Mutating a nanobody against an Arm DNA-binding domain-containing protein

The target is an Arm DNA-binding domain-containing protein from Parasutterella sp.

Target sequence, possibly a single domain: MEFGMQVSTVLEIKNLSAEGYYSVAGCRGLQLRVTKYGKEFYYRYTWQGKRVLLKIGNMKSVSLSDAKKRTFELAELVAKGINPKEKKKLQRAG

Starting nanobody, numbered sequentially along the chain: QVQLQESGGGLVQAGGSLRLSCAASGQTSIIDAVGWFRQAPGKEREFVALIDWDNGDTYYADSVQGRFTISRDNAETTVYLQMNSLKPEDTAVYYCAATDTDDYFDEANYGYWGQGTQVTVSS

The predicted pose of the binder on its target:
């Protein structure tokens, strides 16, 4: 399982080189994906028994603080029974 | 269900340019990313470029960085690959592919594939 490692600080994140997914301590659902192309934040949640991974943004444009804020907003939607992934698809369709 | 159709392949001299198109149809609202992949004879298929369907972020293989540009026409759900400064080693069948997951750096997650278009770069 590639989802077992945890990070807490901007410095820890900046020093990462091993590819994989990292949980962000203190922010349930926030994942950092490290690839050879960069570092990206994702929100991971469960919807009707299925795991969903939703991109928040890459570190070039989204700070750790902003990613945490966005995670709380997405988690609030889930708590209200709104699926963020489906909301995103509907916005694309118009 | 998403259908993809590539076009624009052909024969071009080294140093030349070519633009590939990938027309997406069907349930295109499920697309999270579109990528271009290529396969030369006797080699494994390799990643070329991808574009994030929502924010337009682009990512390129090192071998094409600075020479190729992936772009999208949102109104028509068409993705383009502009290939400049072509080299004989760019010769391959080029495939467009789409994924319905935000985990789009893993080729295994691309479930929708075009039939491919041949690009041949002569020296």
């Amino acid at each position: 399982m590639e989802f077992g490692m945890q990070v807490s600080t901007v410095l820890e994140i900046k020093n990462l080189s091993a590819e994989g997914y990292y949980s962000v301590a203190g922010c349930r659902g926030l994942q950092l994906r490290v690839t050879k192309y960069g570092k990206e934040f994702y929100y991971r949640y469960t919807w009707q028994g299925k795991r969903v991974l939703l991109k928040i943004g890459n570190m070039k444009s989204v700070s750790l603080s902003d990613a945490k804020k966005r995670t709380f907003e997405l988690a609030e939607l889930v708590a209200k029974g709104i699926n963020p992934k489906e909301k995103k698809k509907l916005q694309r369709a118009g | 269900q998403v259908q993809l159709q590539e076009s624009g392949g052909g024969l071009v001299q080294a140093g030349g340019s070519l633009r590939l198109s990938c027309a997406a149809s069907g349930q295109t609202s499920i697309i999270d990313a579109v990528g271009w992949f290529r396969q030369a004879p006797g080699k494994e298929r390799e990643f070329v470029a991808l574009i994030d369907w929502d924010n337009g972020d682009t990512y390129y293989a090192d071998s094409v960085q600075g020479r190729f540009t992936i772009s999208r026409d949102n109104a028509e759900t068409t993705v383009y690959l502009q290939m400049n400064s072509l080299k004989p080693e760019d010769t391959a069948v080029y495939y467009c592919a789409a994924t319905d997951t935000d985990d789009y750096f893993d080729e295994a997650n691309y479930g929708y594939w075009g039939q491919g278009t041949q690009v041949t770069v002569s020296s």

All structures and binding outcomes here are computed predictions, with no measurements behind them.

For S29Y with D103L, predicted binding improves. In the binder's CDR1, Tyr29 keeps serine's backbone hydrogen bond to target Arg92 and adds packing against Ala93. In CDR3, Leu103 still meets target Leu53 but gives up aspartate's bonds to Tyr21 and Arg33. Binder Asp106 takes over the Arg33 salt bridge, while Phe105 loses contact with target Thr35. Neither mutation can be credited alone, and both enter the parent sequence.

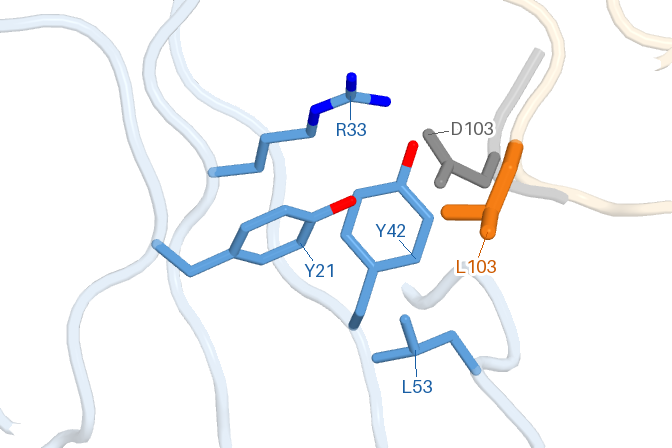
D103L beside target Tyr21, Arg33, Tyr42 and Leu53, with the old side chain gray, the new one orange and target residues blue. Throughout, dashed lines are the polar contacts of just the one model drawn; only those that persist from model to model count as bonds in the text.

If L103G were made, binding would probably be severely compromised. Binder Leu103 rests against target Leu53, whereas the glycine variant cannot be placed reliably on the target. Removing the side chain may both cost that contact and loosen CDR3. Leucine stays.

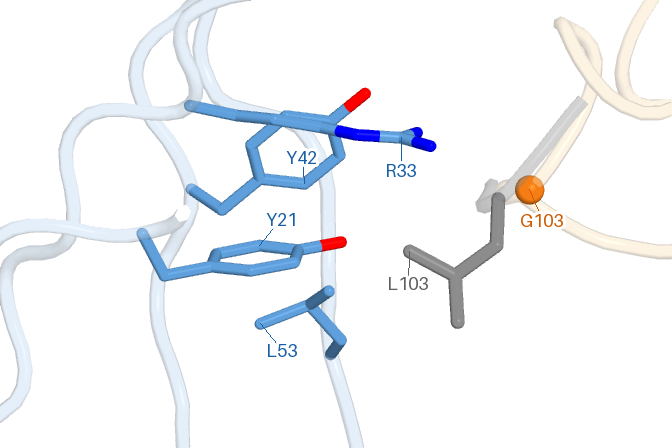
L103G with target Tyr21, Arg33, Tyr42 and Leu53.

The F105Q variant is assessed next, and its predicted binding is stronger than the parent's. In CDR3, Phe105 lies against target Tyr37 and Glu40. Glutamine keeps the Tyr37 contact, packs against Thr35 and hydrogen-bonds to Thr35 and Glu40, suggesting that an amide suits these polar groups better than a phenyl ring does. F105Q is carried forward.

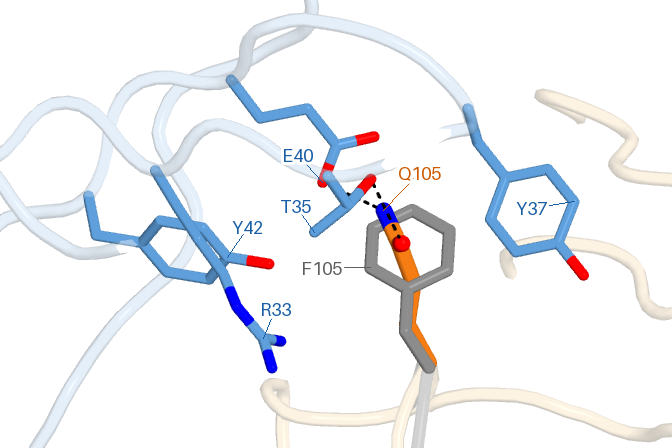
F105Q with target Arg33, Thr35, Tyr37, Glu40 and Tyr42.

Variant N55D is modelled as a much poorer binder. Asn55 in CDR2 only grazes target Lys55. An aspartate could in principle pair with that lysine, but no dependable complex emerges, and the contacts do not explain why. The parent sequence is unchanged.

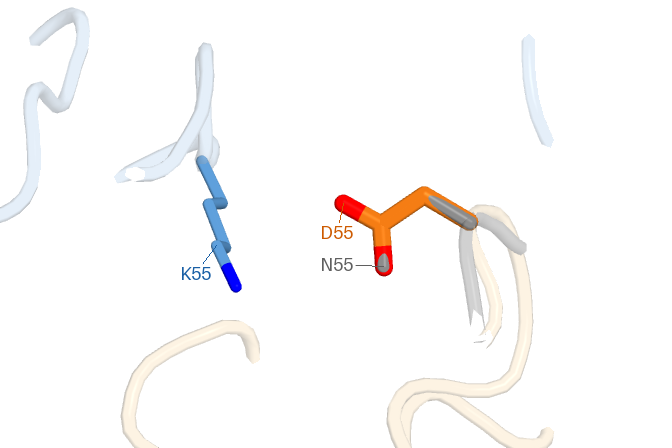
N55D near target Lys55, with the variant overlaid on the parent's pose.

With I30F, D32N and L103T, predicted binding comes out far weaker. In the parent, CDR1 Ile30 brushes target Arg92, Asp32 forms salt bridges with target Lys85, Lys88 and Arg92, and Leu103 sits against target Tyr42 and Leu53. The variant has no clear binding mode and is dropped. Removing the charge facing that basic helix is a plausible cause, though not an isolated one.

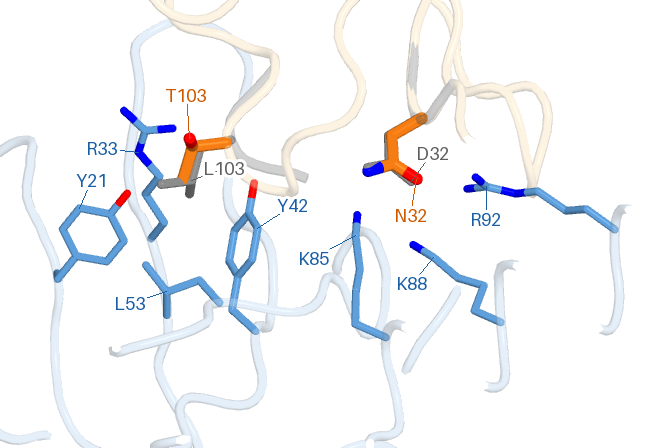
L103T and D32N overlaid on the parent's pose, with target residues including Tyr42, Leu53, Lys85, Lys88 and Arg92.

For L103D with D106E, predicted binding suffers. Binder Asp103 trades leucine's packing for a hydrogen bond to target Tyr21 and a salt bridge to Arg33, while lengthening binder Asp106 to glutamate loses its own Arg33 bridge. Elsewhere in CDR3, Asp102 gains a salt bridge to target Lys85, Asp100 loses its backbone bond to that lysine, and Gln105 leaves target Tyr37. Neither mutation is kept.

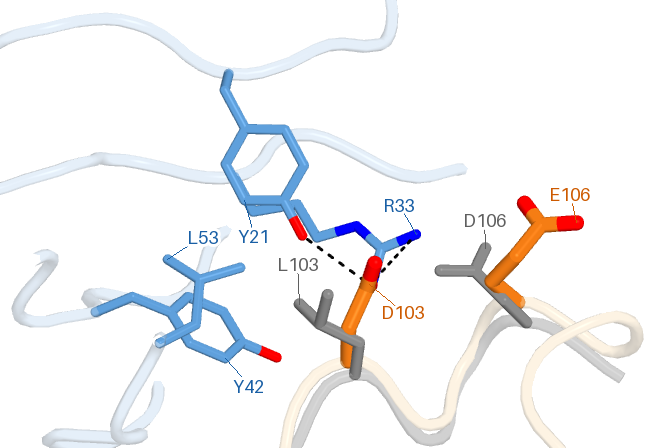
L103D and D106E with target Tyr21, Arg33, Tyr42 and Leu53.

The next variant combines N55D, T99S and L103D, and its computed binding is stronger than the parent's. Binder Asp55 now forms a salt bridge with target Lys55. Asp103 again bonds to target Tyr21 and Arg33, replacing binder Asp106 as the arginine's partner. CDR3 position 99 makes no lasting target contact as threonine or serine. Both aspartate mutations appear in poorer variants above, so their value seems to depend on context, perhaps an effect of Ser99 on loop shape. All three enter the parent sequence.

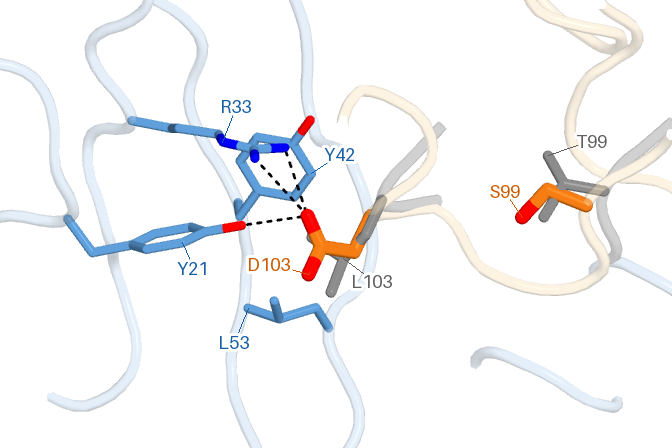
L103D and T99S with target Tyr21, Arg33, Tyr42 and Leu53.

Variant D55E/D102I/D103V is predicted to be badly compromised. In the parent's CDR3, Asp102 hydrogen-bonds through its backbone to target Tyr42, nestles against Leu54 and Lys55, bonds to the Lys55 backbone and pairs with Lys88. Nonpolar side chains can replace neither its salt bridge nor that of binder Asp103, and Glu55 changes the reach toward target Lys55. The variant finds no reliable placement and is set aside.

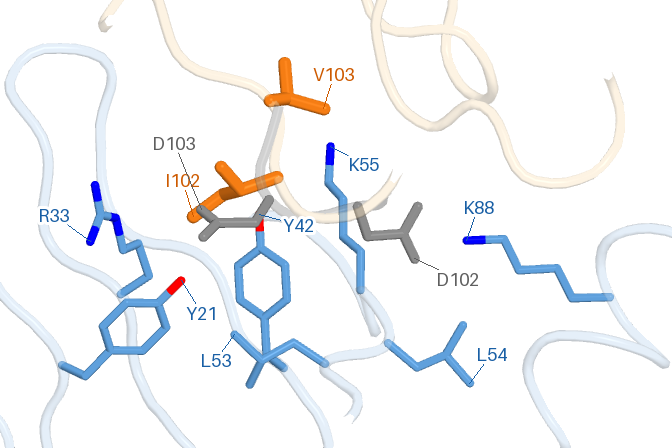
D102I and D103V with target residues including Tyr21, Arg33, Tyr42, Lys55 and Lys88.

With T101D and Y104P, modelled binding comes out far weaker. CDR3 position 101 only skims target Lys85 with either residue. Binder Tyr104 packs against and hydrogen-bonds to target Lys55, whereas proline merely brushes Tyr42, making Y104P the likelier cause. Binder Trp53 also loses its packing against target Arg92. The parent stands.

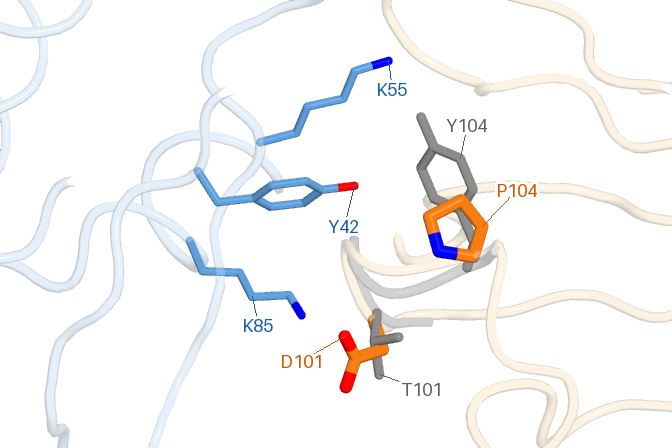
Y104P and T101D with target Tyr42, Lys55 and Lys85.

For I30L, T101R and D102M together, predicted binding falls sharply. Binder Ile30 and Thr101 have only marginal contacts to lose, but methionine removes the Asp102 carboxylate, and arginine adds positive charge near target Lys85. Either could hurt, though no trustworthy complex is available to distinguish them. None is retained.

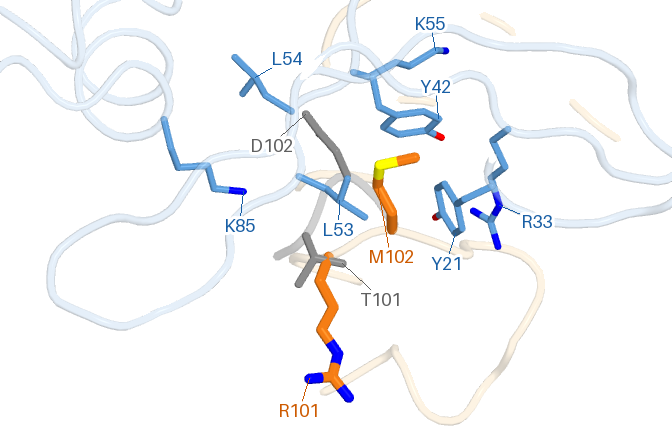
D102M and T101R overlaid on the parent's pose, with target residues including Tyr42, Leu54, Lys55 and Lys85.

If D103Y, Y104N and Q105W were made, binding would probably be greatly weakened. In the parent, these CDR3 neighbors make polar bonds to target Tyr21, Arg33, Lys55, Thr35 and Glu40. The variant's position is uncertain, so lost bonds and crowding by the new rings are only possible explanations. It is discarded.

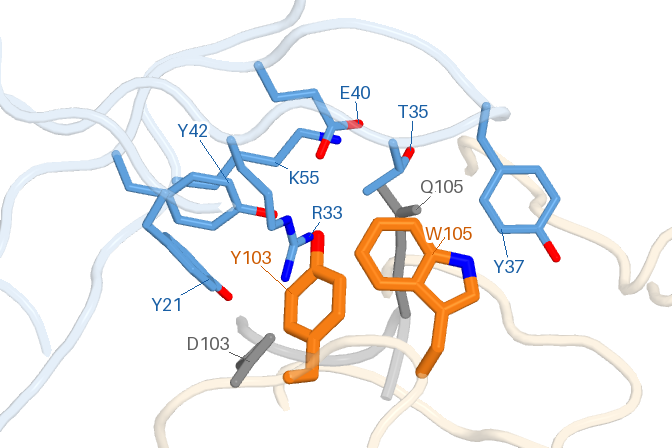
Q105W and D103Y with target residues including Tyr21, Arg33, Thr35, Tyr37 and Glu40.

Next is I30T with D57Y and Y59F, and its expected binding is far below the parent's. In CDR2, Tyr57 exchanges aspartate's salt bridge to target Lys55 for contacts with Asn58 and Lys60. Binder Phe59 still meets target Tyr37 but, lacking the hydroxyl, loses the hydrogen bonds to Glu40 and Lys55. Binder position 30 stays peripheral, while Trp53 and Asp100 lose their contacts with the target helix. A new bridge from binder Asp102 to target Lys85 apparently cannot compensate, and the parent is kept.

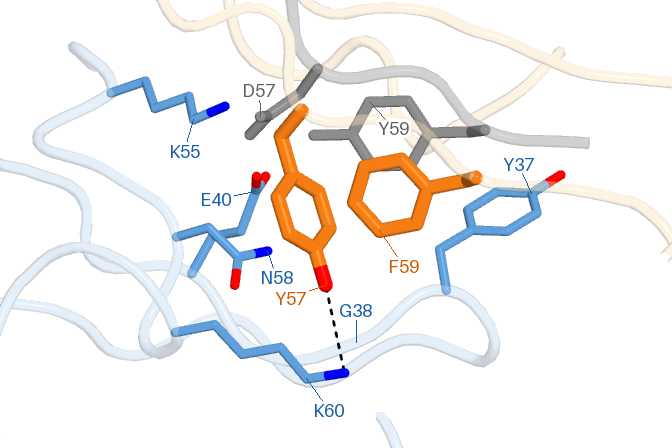
Y59F and D57Y with target residues including Tyr37, Glu40, Lys55, Asn58 and Lys60.

Variant D57P/D102H/Y104R is computed to be a far poorer binder. All three original residues engage target Lys55, so removing two acids and adding an arginine plausibly makes the site inhospitable to that lysine. No convincing bound arrangement results, and the variant is dropped.

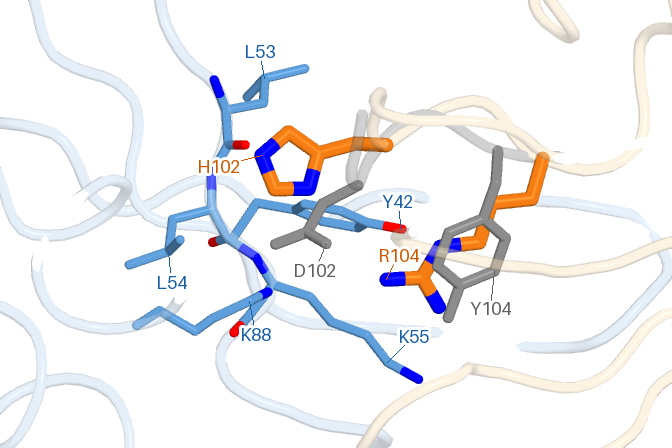
D102H and Y104R overlaid on the parent's pose, with target Tyr42, Leu53, Leu54, Lys55 and Lys88.

With Y29W and Y104D, predicted binding comes out much weaker. Binder Tyr29 holds target Arg92 through its backbone, which tryptophan could also do, but aspartate cannot reproduce the packing of binder Tyr104 against target Lys55. This hints that the ring matters more than extra charge, although the complex is unresolved and the mutations are not separated. Neither is kept.

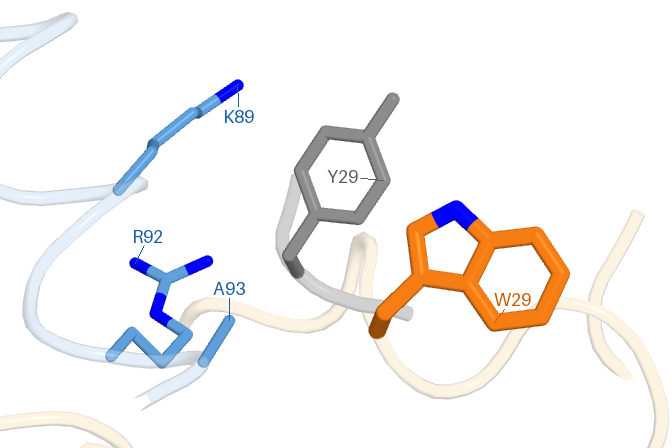
Y29W with target Lys89, Arg92 and Ala93.

For D57N alone, predicted binding suffers greatly. Binder Asp57 pairs with target Lys55 despite lying near the negative Glu40. The similarly sized but neutral asparagine only grazes Lys55 and Asn58, and binder Trp53 loses its packing against target Arg92. The salt bridge appears to outweigh the nearby repulsion, and Asp57 stays.

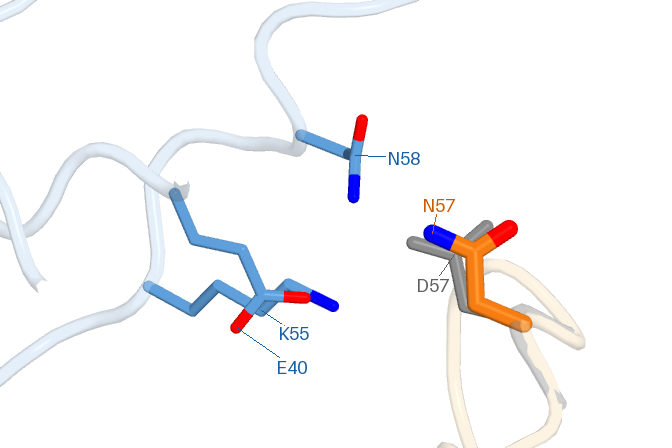
D57N with target Glu40, Lys55 and Asn58.

If Y104K and Q105F were made, binding would probably be heavily compromised. Binder Lys104 bonds to target Glu40 and Tyr42, but puts a positive charge beside Lys55 in place of tyrosine's contacts. Binder Phe105 lies against target Arg33, Thr35 and Tyr37 without glutamine's hydrogen bonds. Elsewhere in the binder, Asp102 gains a bridge to target Lys85 and Trp53 leaves target Arg92. The variant is not carried forward.

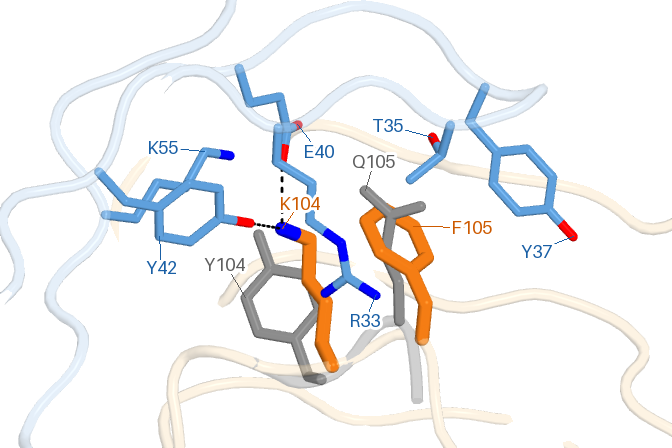
Q105F and Y104K with target Arg33, Thr35, Tyr37, Glu40, Tyr42 and Lys55.

The best design overall carries S29Y, N55D, T99S and F105Q, with position 103 back at aspartate. Its interface is modelled with confidence, and its predicted binding is far better than that of the start.

Final sequence: QVQLQESGGGLVQAGGSLRLSCAASGQTYIIDAVGWFRQAPGKEREFVALIDWDDGDTYYADSVQGRFTISRDNAETTVYLQMNSLKPEDTAVYYCAASDTDDYQDEANYGYWGQGTQVTVSS

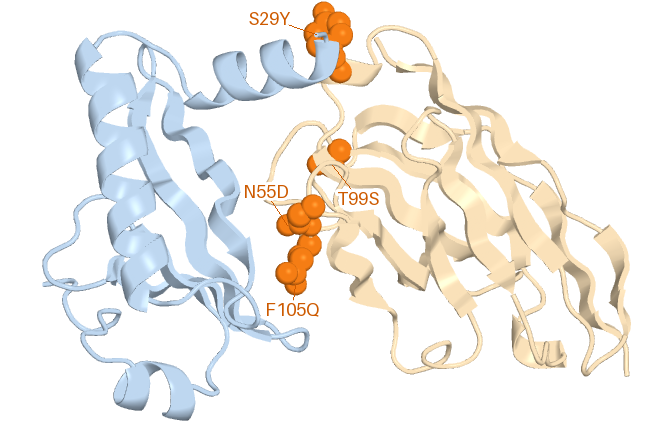
The final complex, with the target pale blue, the binder pale orange and side chains that differ from the start as orange spheres.

The predictions favor an acidic binder that meets two basic regions of this target. Binder Asp32, Asp54 and Asp102 pair with the target helix bearing Lys85, Lys88 and Arg92, supported by Trp53 and the CDR1 backbone. Target Lys55 is surrounded by binder Asp52, Asp55, Asp57 and Asp102, along with Tyr59 and Tyr104, which offer both rings and hydrogen bonds. Among these, only Asp57 is supported by a single mutation, and Asp55 is favored only in combination.

Along the target's strands, the models prefer glutamine to phenylalanine at binder position 105, facing target Thr35 and Glu40. Depending on context, position 103 accepts aspartate for target Tyr21 and Arg33 or leucine for target Leu53, while glycine fares badly. The predictions argue against neutralizing binder Asp32, Asp57 or Asp102, replacing Tyr59 or Tyr104, or adding positive charge near the target's lysines, though most of that evidence comes from combined mutations.